User: A leucine on a strand crowded with lysines and glutamates marks this site on a dinitrogenase iron-molybdenum cofactor biosynthesis protein from Clostridia. How does my nanobody meet it?

Target: MKKIAVPTDGDNVAQHFGRCPQYTIVEADGDEIKSKELIENPGHKPGFLPKYLNERNVDVVLAGGMGRRAKDLFDQNGIESETGVTGVVDEAIEEYLAGNLDAEGDICDHDEHDCDH

Starting nanobody: EVQLVESGGGLVQPGGSLRLSCAASGFTFRLYAMSWVRQAPGKGLEWVATISLTGDKTDYVDSVQGRFTISRDNAKKSLYLQMNSLRAEDTAVYYCARVEVYAGSGLYYVDKRGQGTLVTVSS

Predicted structure:
Amino acid sequence: MKKIAVPTDGDNVAQHFGRCPQYTIVEADGDEIKSKELIENPGHKPGFLPKYLNERNVDVVLAGGMGRRAKDLFDQNGIESETGVTGVVDEAIEEYLAGNLDAEGDICDHDEHDCDH
Amino acid sequence: EVQLVESGGGLVQPGGSLRLSCAASGFTFRLYAMSWVRQAPGKGLEWVATISLTGDKTDYVDSVQGRFTISRDNAKKSLYLQMNSLRAEDTAVYYCARVEVYAGSGLYYVDKRGQGTLVTVSS
Repeated sequence: MKKIAVPTDGDNVAQHFGRCPQYTIVEADGDEIKSKELIENPGHKPGFLPKYLNERNVDVVLAGGMGRRAKDLFDQNGIESETGVTGVVDEAIEEYLAGNLDAEGDICDHDEHDCDH
Repeated sequence: EVQLVESGGGLVQPGGSLRLSCAASGFTFRLYAMSWVRQAPGKGLEWVATISLTGDKTDYVDSVQGRFTISRDNAKKSLYLQMNSLRAEDTAVYYCARVEVYAGSGLYYVDKRGQGTLVTVSS
């Protein structure tokens, strides 16, 4: 059973890991989806989001972008993170579960999504 | 484009049965809980039933419990409502609805619905 979190803005993967209105949380067993829920973003406190997701047993984050500090905290908590993920949330989830997601995004030195490439 | 197309409505006598169908397209059907809602003439919308995205959990409004059965076929992207022992008060337009589930609140939010199919229960 794998729990996947996707920063969400409407139907799409949000550009910023920490500055999105919602997160989509999916539980899957292999390629079989077991549940899907939305949660409201709990806020922009330093270090809060990686701990919050770890406490909810999130295994994977699929994001457009994230800062170095967030990436380091995910690594420290054993949470896989994929950056450069774009498009419709539902499609990103399906591509990840099929092993077809090849998202290679830049890691920023700070929290801004618009880091140089 | 999200589309939900209901069918199977019609005129039926009290005590009769109907099976409603909903064909879904334009979204990943298996990622969404689905509901039936209805609107009787001159009334507001009433929630009827909800089925989880896997189909393993169902819930019904008290007035249809034991008479209606919600089901889904994710391979066919279809939602169904089997309506048995129909009563005059079941007369309504029935809508297929896609719902979002919010953690912590326990509430279902209808984000898309179809055009509806009319069910008339009359002698």

Model: That leucine is target Leu38. The binder's CDR3 loop pairs with its backbone through Val101 and Ala103, while Glu100 and Tyr102 rest against it. In CDR1, Arg30 forms a salt bridge with target Glu94, Leu31 touches Ile33 and Asp90, and Tyr32 hydrogen-bonds to Lys36 and Asp90. In CDR2, Leu53 lies along target Ile33 through Lys36.

Numbering is sequential along each chain, with no antibody scheme, and the parent is the best design so far. All structures and outcomes here are computed predictions, untested by experiment.

User: What happens with binder mutations Thr54 to Asp and Val101 to Met?

Model: The design is inferior by the score. In the parent, Thr54 touches target Lys34 and Val101 pairs with the Leu38 backbone. An aspartate might seem a natural partner for that lysine, but the variant has no reliable placement, so contacts cannot explain the result.

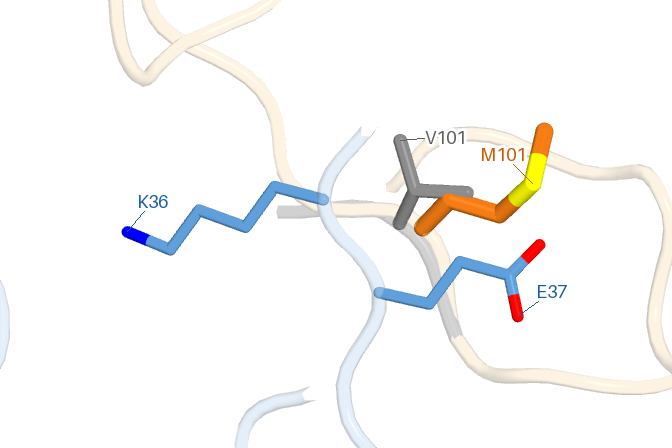
Val101 to Met is shown near target Lys36 and Glu37, with the old side chain gray, the new one orange and target residues blue. Throughout, dashed lines are the polar contacts of just the one model drawn; the discussion ignores those that don't recur across predictions.

User: And Thr28 to Phe with Thr54 to Asn?

Model: The predicted effect is strongly positive, and this becomes the parent. Binder Thr28 only grazes the target helix, whereas Phe28 lies against Asp90, Glu91 and Glu94. Acidic side chains have nonpolar stems, which a ring can plausibly cover. Asn54 makes less contact with target Lys34 than threonine does. Binder Arg30 also gains a salt bridge to Asp31 and contact with Ile33, and Leu31 reaches Glu94. Either mutation could contribute.

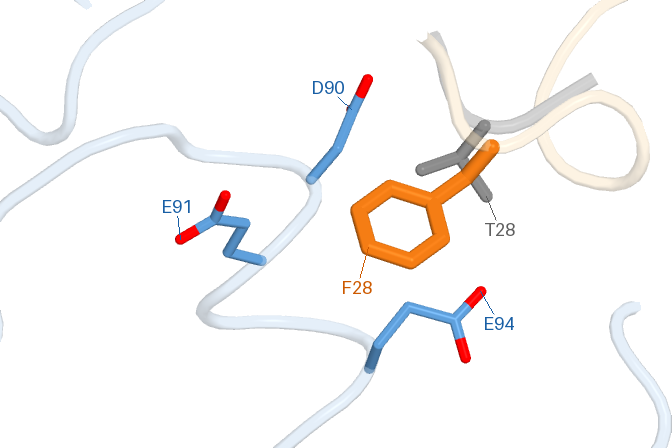
Thr28 to Phe is shown beside target Asp90, Glu91 and Glu94.

User: What about Arg30 to Lys, Leu53 to Tyr and Ala103 to Asn?

Model: By the score, this is inferior to the parent. Lys30 keeps the salt bridge to target Glu94 but loses the one to Asp31, along with the Ile33 contact. Tyr53 adds a hydrogen bond to the Lys36 backbone, while Asn103 gives up contact with Glu37. Binder Leu31 and Glu100 lose packing too, so the losses may outweigh the new bond.

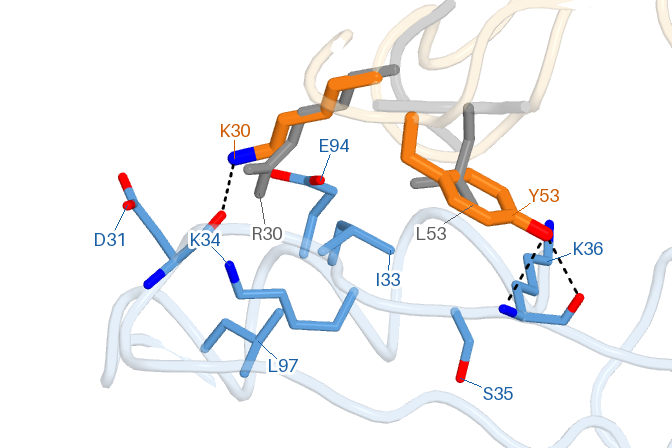
Leu53 to Tyr and Arg30 to Lys appear with target Asp31, Ile33 through Lys36, and Glu94.

User: How do Tyr32 to Trp, Leu53 to Ile and Tyr102 to Asn fare?

Model: Their predicted effect is strongly negative. The parent's Tyr32 hydrogen-bonds to target Lys36 and Asp90, Leu53 follows the strand, and Tyr102 bonds to Gln22 while covering Leu38. No dependable complex emerges for the variant. A tyrosine hydroxyl can both donate and accept hydrogen bonds, which may suit a lysine and aspartate pair better than tryptophan does.

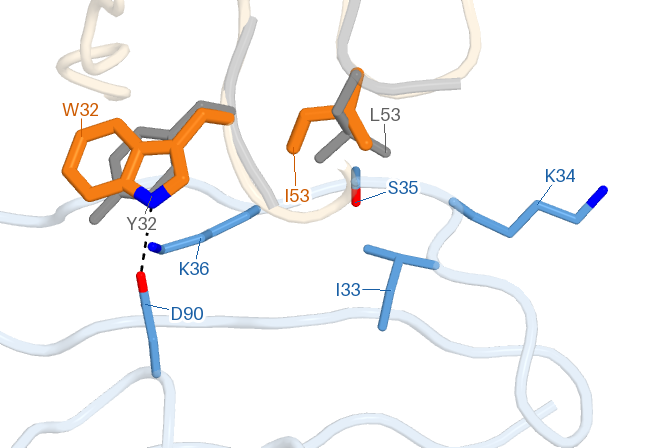
Leu53 to Ile and Tyr32 to Trp are drawn with target Ile33 through Lys36 and Asp90.

User: Suppose Arg30, Tyr32 and Val101 all go to His, with Tyr102 to Asn?

Model: That design is far inferior by the score. His30 retains only a hydrogen bond to target Glu94, and His32 reaches Asp90 but not Lys36. His101 keeps the backbone pairing but leaves Glu37, while Asn102 trades Gln22 and Leu38 for a bond to Glu40. New salt bridges, from binder Arg98 to target Asp11 and binder Glu100 to target Lys36, apparently cannot compensate.

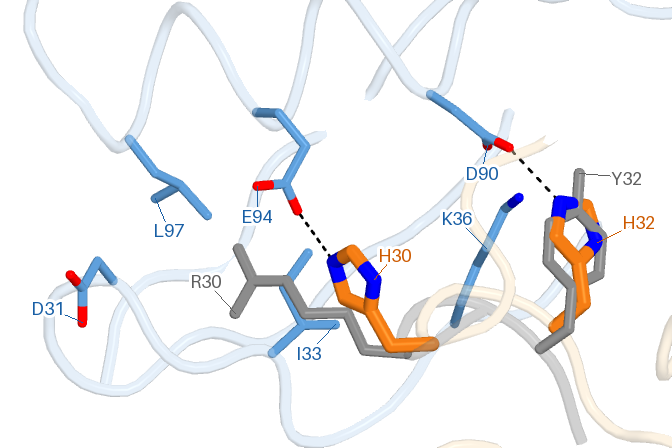
Arg30 to His and Tyr32 to His are shown among target Asp31, Ile33, Lys36, Asp90 and Glu94.

User: What of Phe28 to Trp, Tyr32 to Arg, Val101 to Leu and Ala103 to Val?

Model: The predicted effect is large and negative. In the parent, the two rings contact the target helix, while Val101 and Ala103 sit against Glu37 and pair with Leu38. These mutations alter both regions at once, and the variant's position is too uncertain to assign a cause.

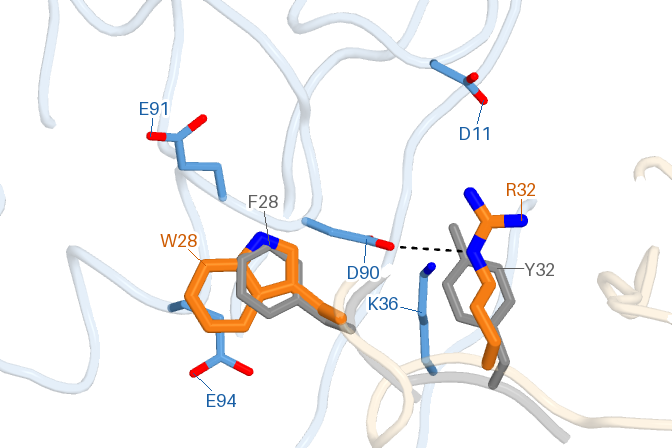
Phe28 to Trp and Tyr32 to Arg appear near target Lys36, Asp90, Glu91 and Glu94.

User: And Phe28 to Asn, Arg30 to Phe and Tyr32 to Lys?

Model: This is far inferior by the score as well. It removes the parent's ring on the helix, the charge that pairs with target Asp31 and Glu94, and the hydroxyl linking Lys36 and Asp90. Those are plausible costs, though no trustworthy arrangement shows what the replacements do.

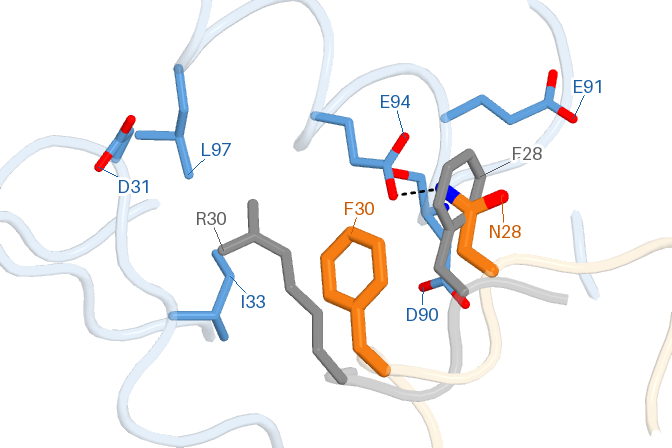
Phe28 to Asn and Arg30 to Phe are drawn with target Asp31, Ile33, Asp90, Glu91 and Glu94.

User: What comes of Phe28 to Pro, Leu31 to Asn, Leu53 to Val and Tyr102 to Leu?

Model: A strongly negative effect is predicted. The parent's side chains here cover the helix and the strand residues around target Ile33 and Leu38. Smaller or more polar replacements may cover them poorly, and leucine cannot supply the side-chain hydrogen bond to Gln22, but the variant has no settled position to confirm this.

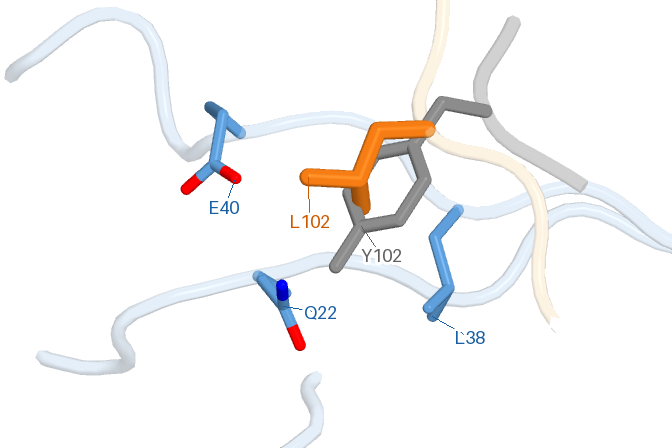
Tyr102 to Leu, laid onto the parent's pose, is shown with target Gln22, Leu38 and Glu40.

User: How about Arg30 to Leu, Glu100 to Thr and Tyr102 to Trp?

Model: By the score, the design is far inferior. Leucine cannot reproduce the salt bridges of binder Arg30, and the other mutations change both side chains resting on target Leu38. The modelled complex is unreliable, leaving the new contacts unknown.

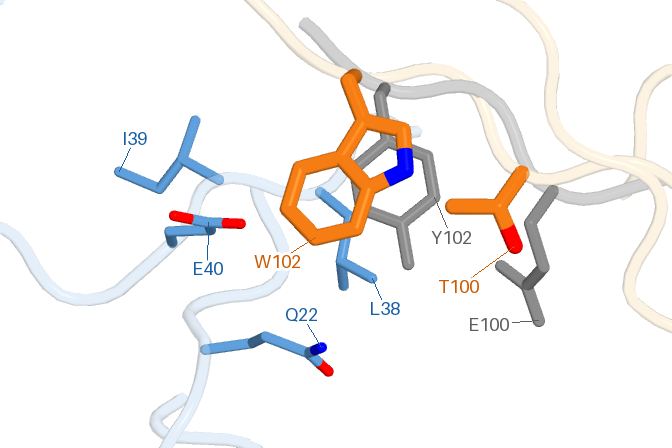
Tyr102 to Trp and Glu100 to Thr appear beside target Gln22, Leu38, Ile39 and Glu40.

User: What do Asn54 to Leu and Glu100 to Asp do?

Model: Their predicted effect is negative. Leu54 gains packing against target Lys34, and Asp100 still touches Leu38. The visible losses lie elsewhere: binder Arg30 drops its salt bridge to Asp31, and Leu31 leaves Glu94. A small shift in how the nanobody sits may be responsible.

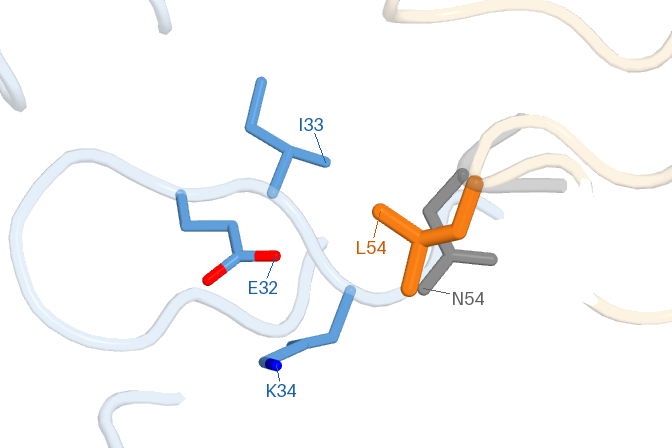
Asn54 to Leu is shown near target Glu32, Ile33 and Lys34.

User: And Phe28 to Thr with Val110 to Ile?

Model: The result is inferior by the score. Thr28 touches target Glu94 but lacks the ring's packing on Asp90 and Glu91, and binder Arg30 and Leu31 lose the extra contacts that accompany the Phe28 and Asn54 pair. Position 110 has no lasting target contact either way, which suggests that the missing ring is the cause.

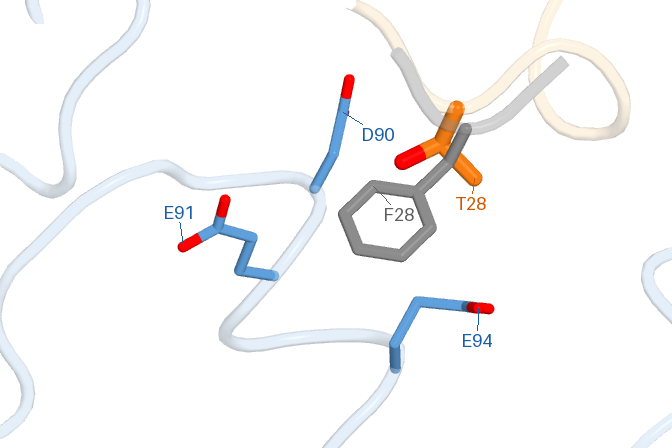
Phe28 to Thr is drawn against target Asp90, Glu91 and Glu94.

User: What about Phe28 to Tyr, Leu31 to Val and Tyr102 to Trp?

Model: The predicted effect is sharply negative, conservative as these mutations look. Binder Leu31 spans target Ile33, Asp90 and Glu94, and valine may be too short for that. The altered rings might also disturb contacts with the helix or Gln22. Without a credible placement, these remain guesses.

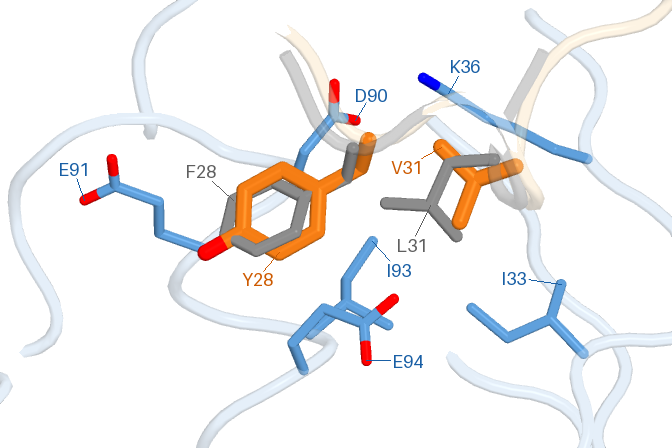
Leu31 to Val and Phe28 to Tyr appear with target Ile33, Asp90, Glu91, Ile93 and Glu94.

User: How do Leu31 to Met, Leu53 to Val and Glu100 to Leu fare?

Model: This design is superior by the score, and all three mutations carry forward. Met31 keeps leucine's contacts and adds target Ile93, perhaps because its longer, flexible chain reaches farther between strand and helix. Val53 retains Ile33 and Lys34 but releases Ser35 and Lys36. Leu100 gives target Leu38 a nonpolar neighbour in place of a charged one, and binder Asn54 gains a hydrogen bond to Glu32. No single mutation can take the credit.

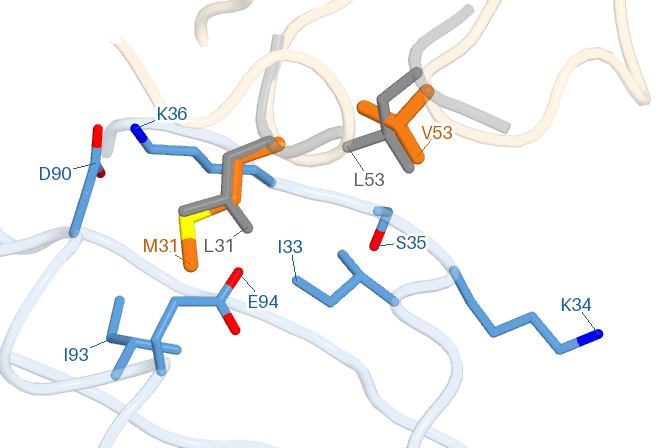
Leu31 to Met and Leu53 to Val are shown with target Ile33 through Lys36, Asp90, Ile93 and Glu94.

User: Suppose Met31 to Arg, Tyr32 to Asn and Val101 to Asn?

Model: Against the new parent, that is far inferior by the score. Arginine puts a charge where methionine meets target Ile33 and Ile93, and Asn32 is probably too short to link Lys36 and Asp90. Valine's contact with target Glu37 may suffer too, although the variant cannot be placed with confidence.

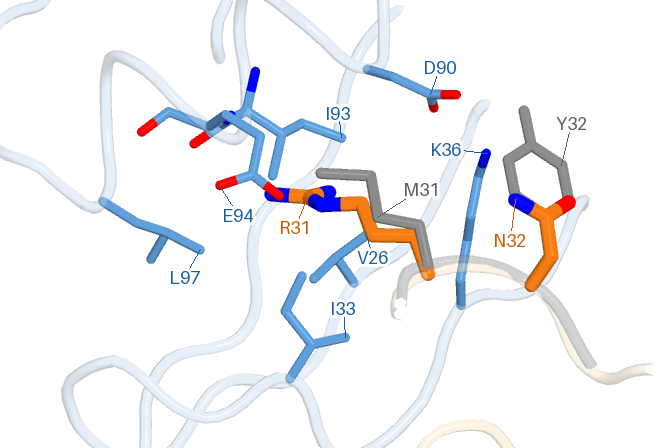
Met31 to Arg and Tyr32 to Asn, laid onto the parent's pose, appear with target Ile33, Lys36, Asp90, Ile93 and Glu94.

User: What of Asn54 to Thr, Gly104 to Asp, Tyr108 to Arg and Val110 to Ile?

Model: The predicted effect is positive, making this the parent. Gly104 has no persistent target contact, whereas Asp104 hydrogen-bonds to target Tyr52 and forms a salt bridge with Arg56, both natural partners for a carboxylate. Thr54 exchanges the Glu32 bond for contact with Lys34, and binder Tyr32 now also leans on Lys36. Positions 108 and 110 still make no steady contact. Asp104 is the likeliest contributor, but it is not tested alone.

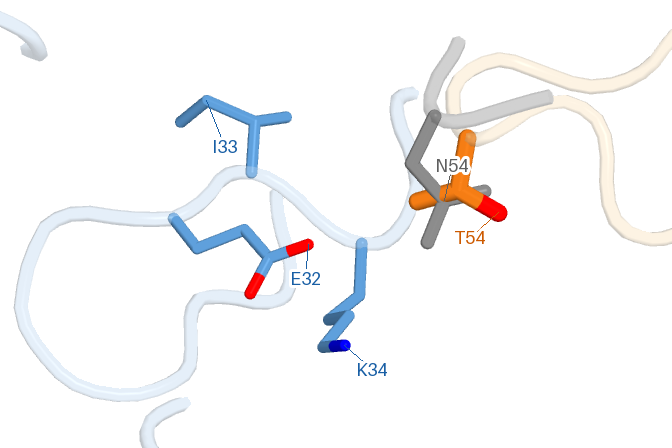
Asn54 to Thr is drawn beside target Glu32, Ile33 and Lys34.

User: And Arg30 to Lys, Tyr32 to Lys and Thr54 to Tyr?

Model: Here the predicted effect is strongly negative. The parent's Arg30 reaches target Asp31, Ile33 and Glu94, Tyr32 links Lys36 and Asp90, and Thr54 touches Lys34. A lysine at binder position 32 could repel target Lys36, but the new geometry is too uncertain to tell.

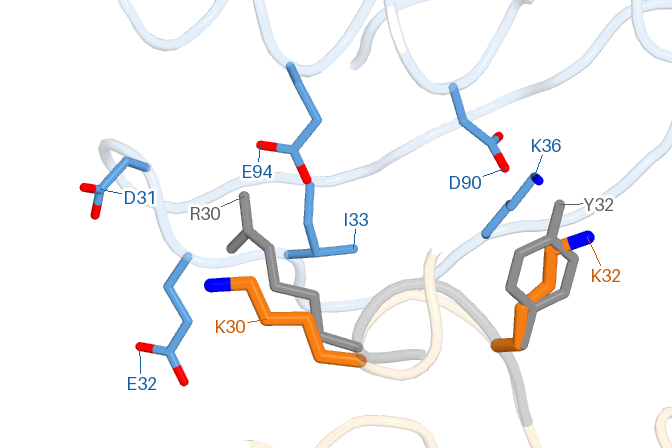
Tyr32 to Lys and Arg30 to Lys, laid onto the parent's pose, are shown with target Asp31, Ile33, Lys36, Asp90 and Glu94.

User: Which design is best overall?

Model: The current parent, which is far superior to the start by the score and has a confidently modelled interface. It carries Thr28 to Phe, Leu31 to Met, Leu53 to Val, Glu100 to Leu, Gly104 to Asp, Tyr108 to Arg and Val110 to Ile, with position 54 back at threonine.

Final nanobody: EVQLVESGGGLVQPGGSLRLSCAASGFFFRMYAMSWVRQAPGKGLEWVATISVTGDKTDYVDSVQGRFTISRDNAKKSLYLQMNSLRAEDTAVYYCARVLVYADSGLRYIDKRGQGTLVTVSS

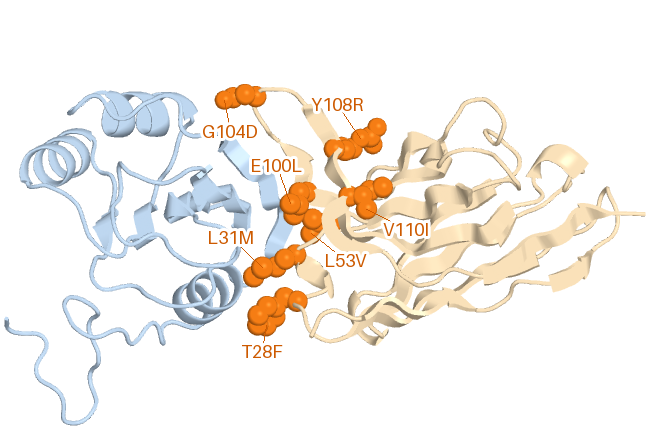
The whole final complex shows the target in pale blue and the binder in pale orange, with side chains that differ from the start as orange spheres.

User: So what does this target want from a binder?

Model: The predictions favor a CDR1 that combines packing with polar bonds: Phe28 across the acidic helix, Arg30 between target Asp31 and Glu94, a flexible nonpolar Met31 reaching Ile33 and Ile93, and Tyr32 linking Lys36 and Asp90. In CDR2, modest side chains such as Val53 and Thr54 suffice.

In CDR3, they favor compact Val101 and Ala103 pairing with the backbone of target Leu38, Leu100 and Tyr102 covering that leucine, a bond from Tyr102 to target Gln22, and an acidic Asp104 facing target Tyr52 and Arg56.

They argue against polar or shorter residues at binder position 31, and against replacing Phe28, Arg30, Tyr32, Val101, Tyr102 or Ala103. Since mutations always come in groups, individual costs remain uncertain, but every design that gives up either of those tyrosines is far inferior by the score.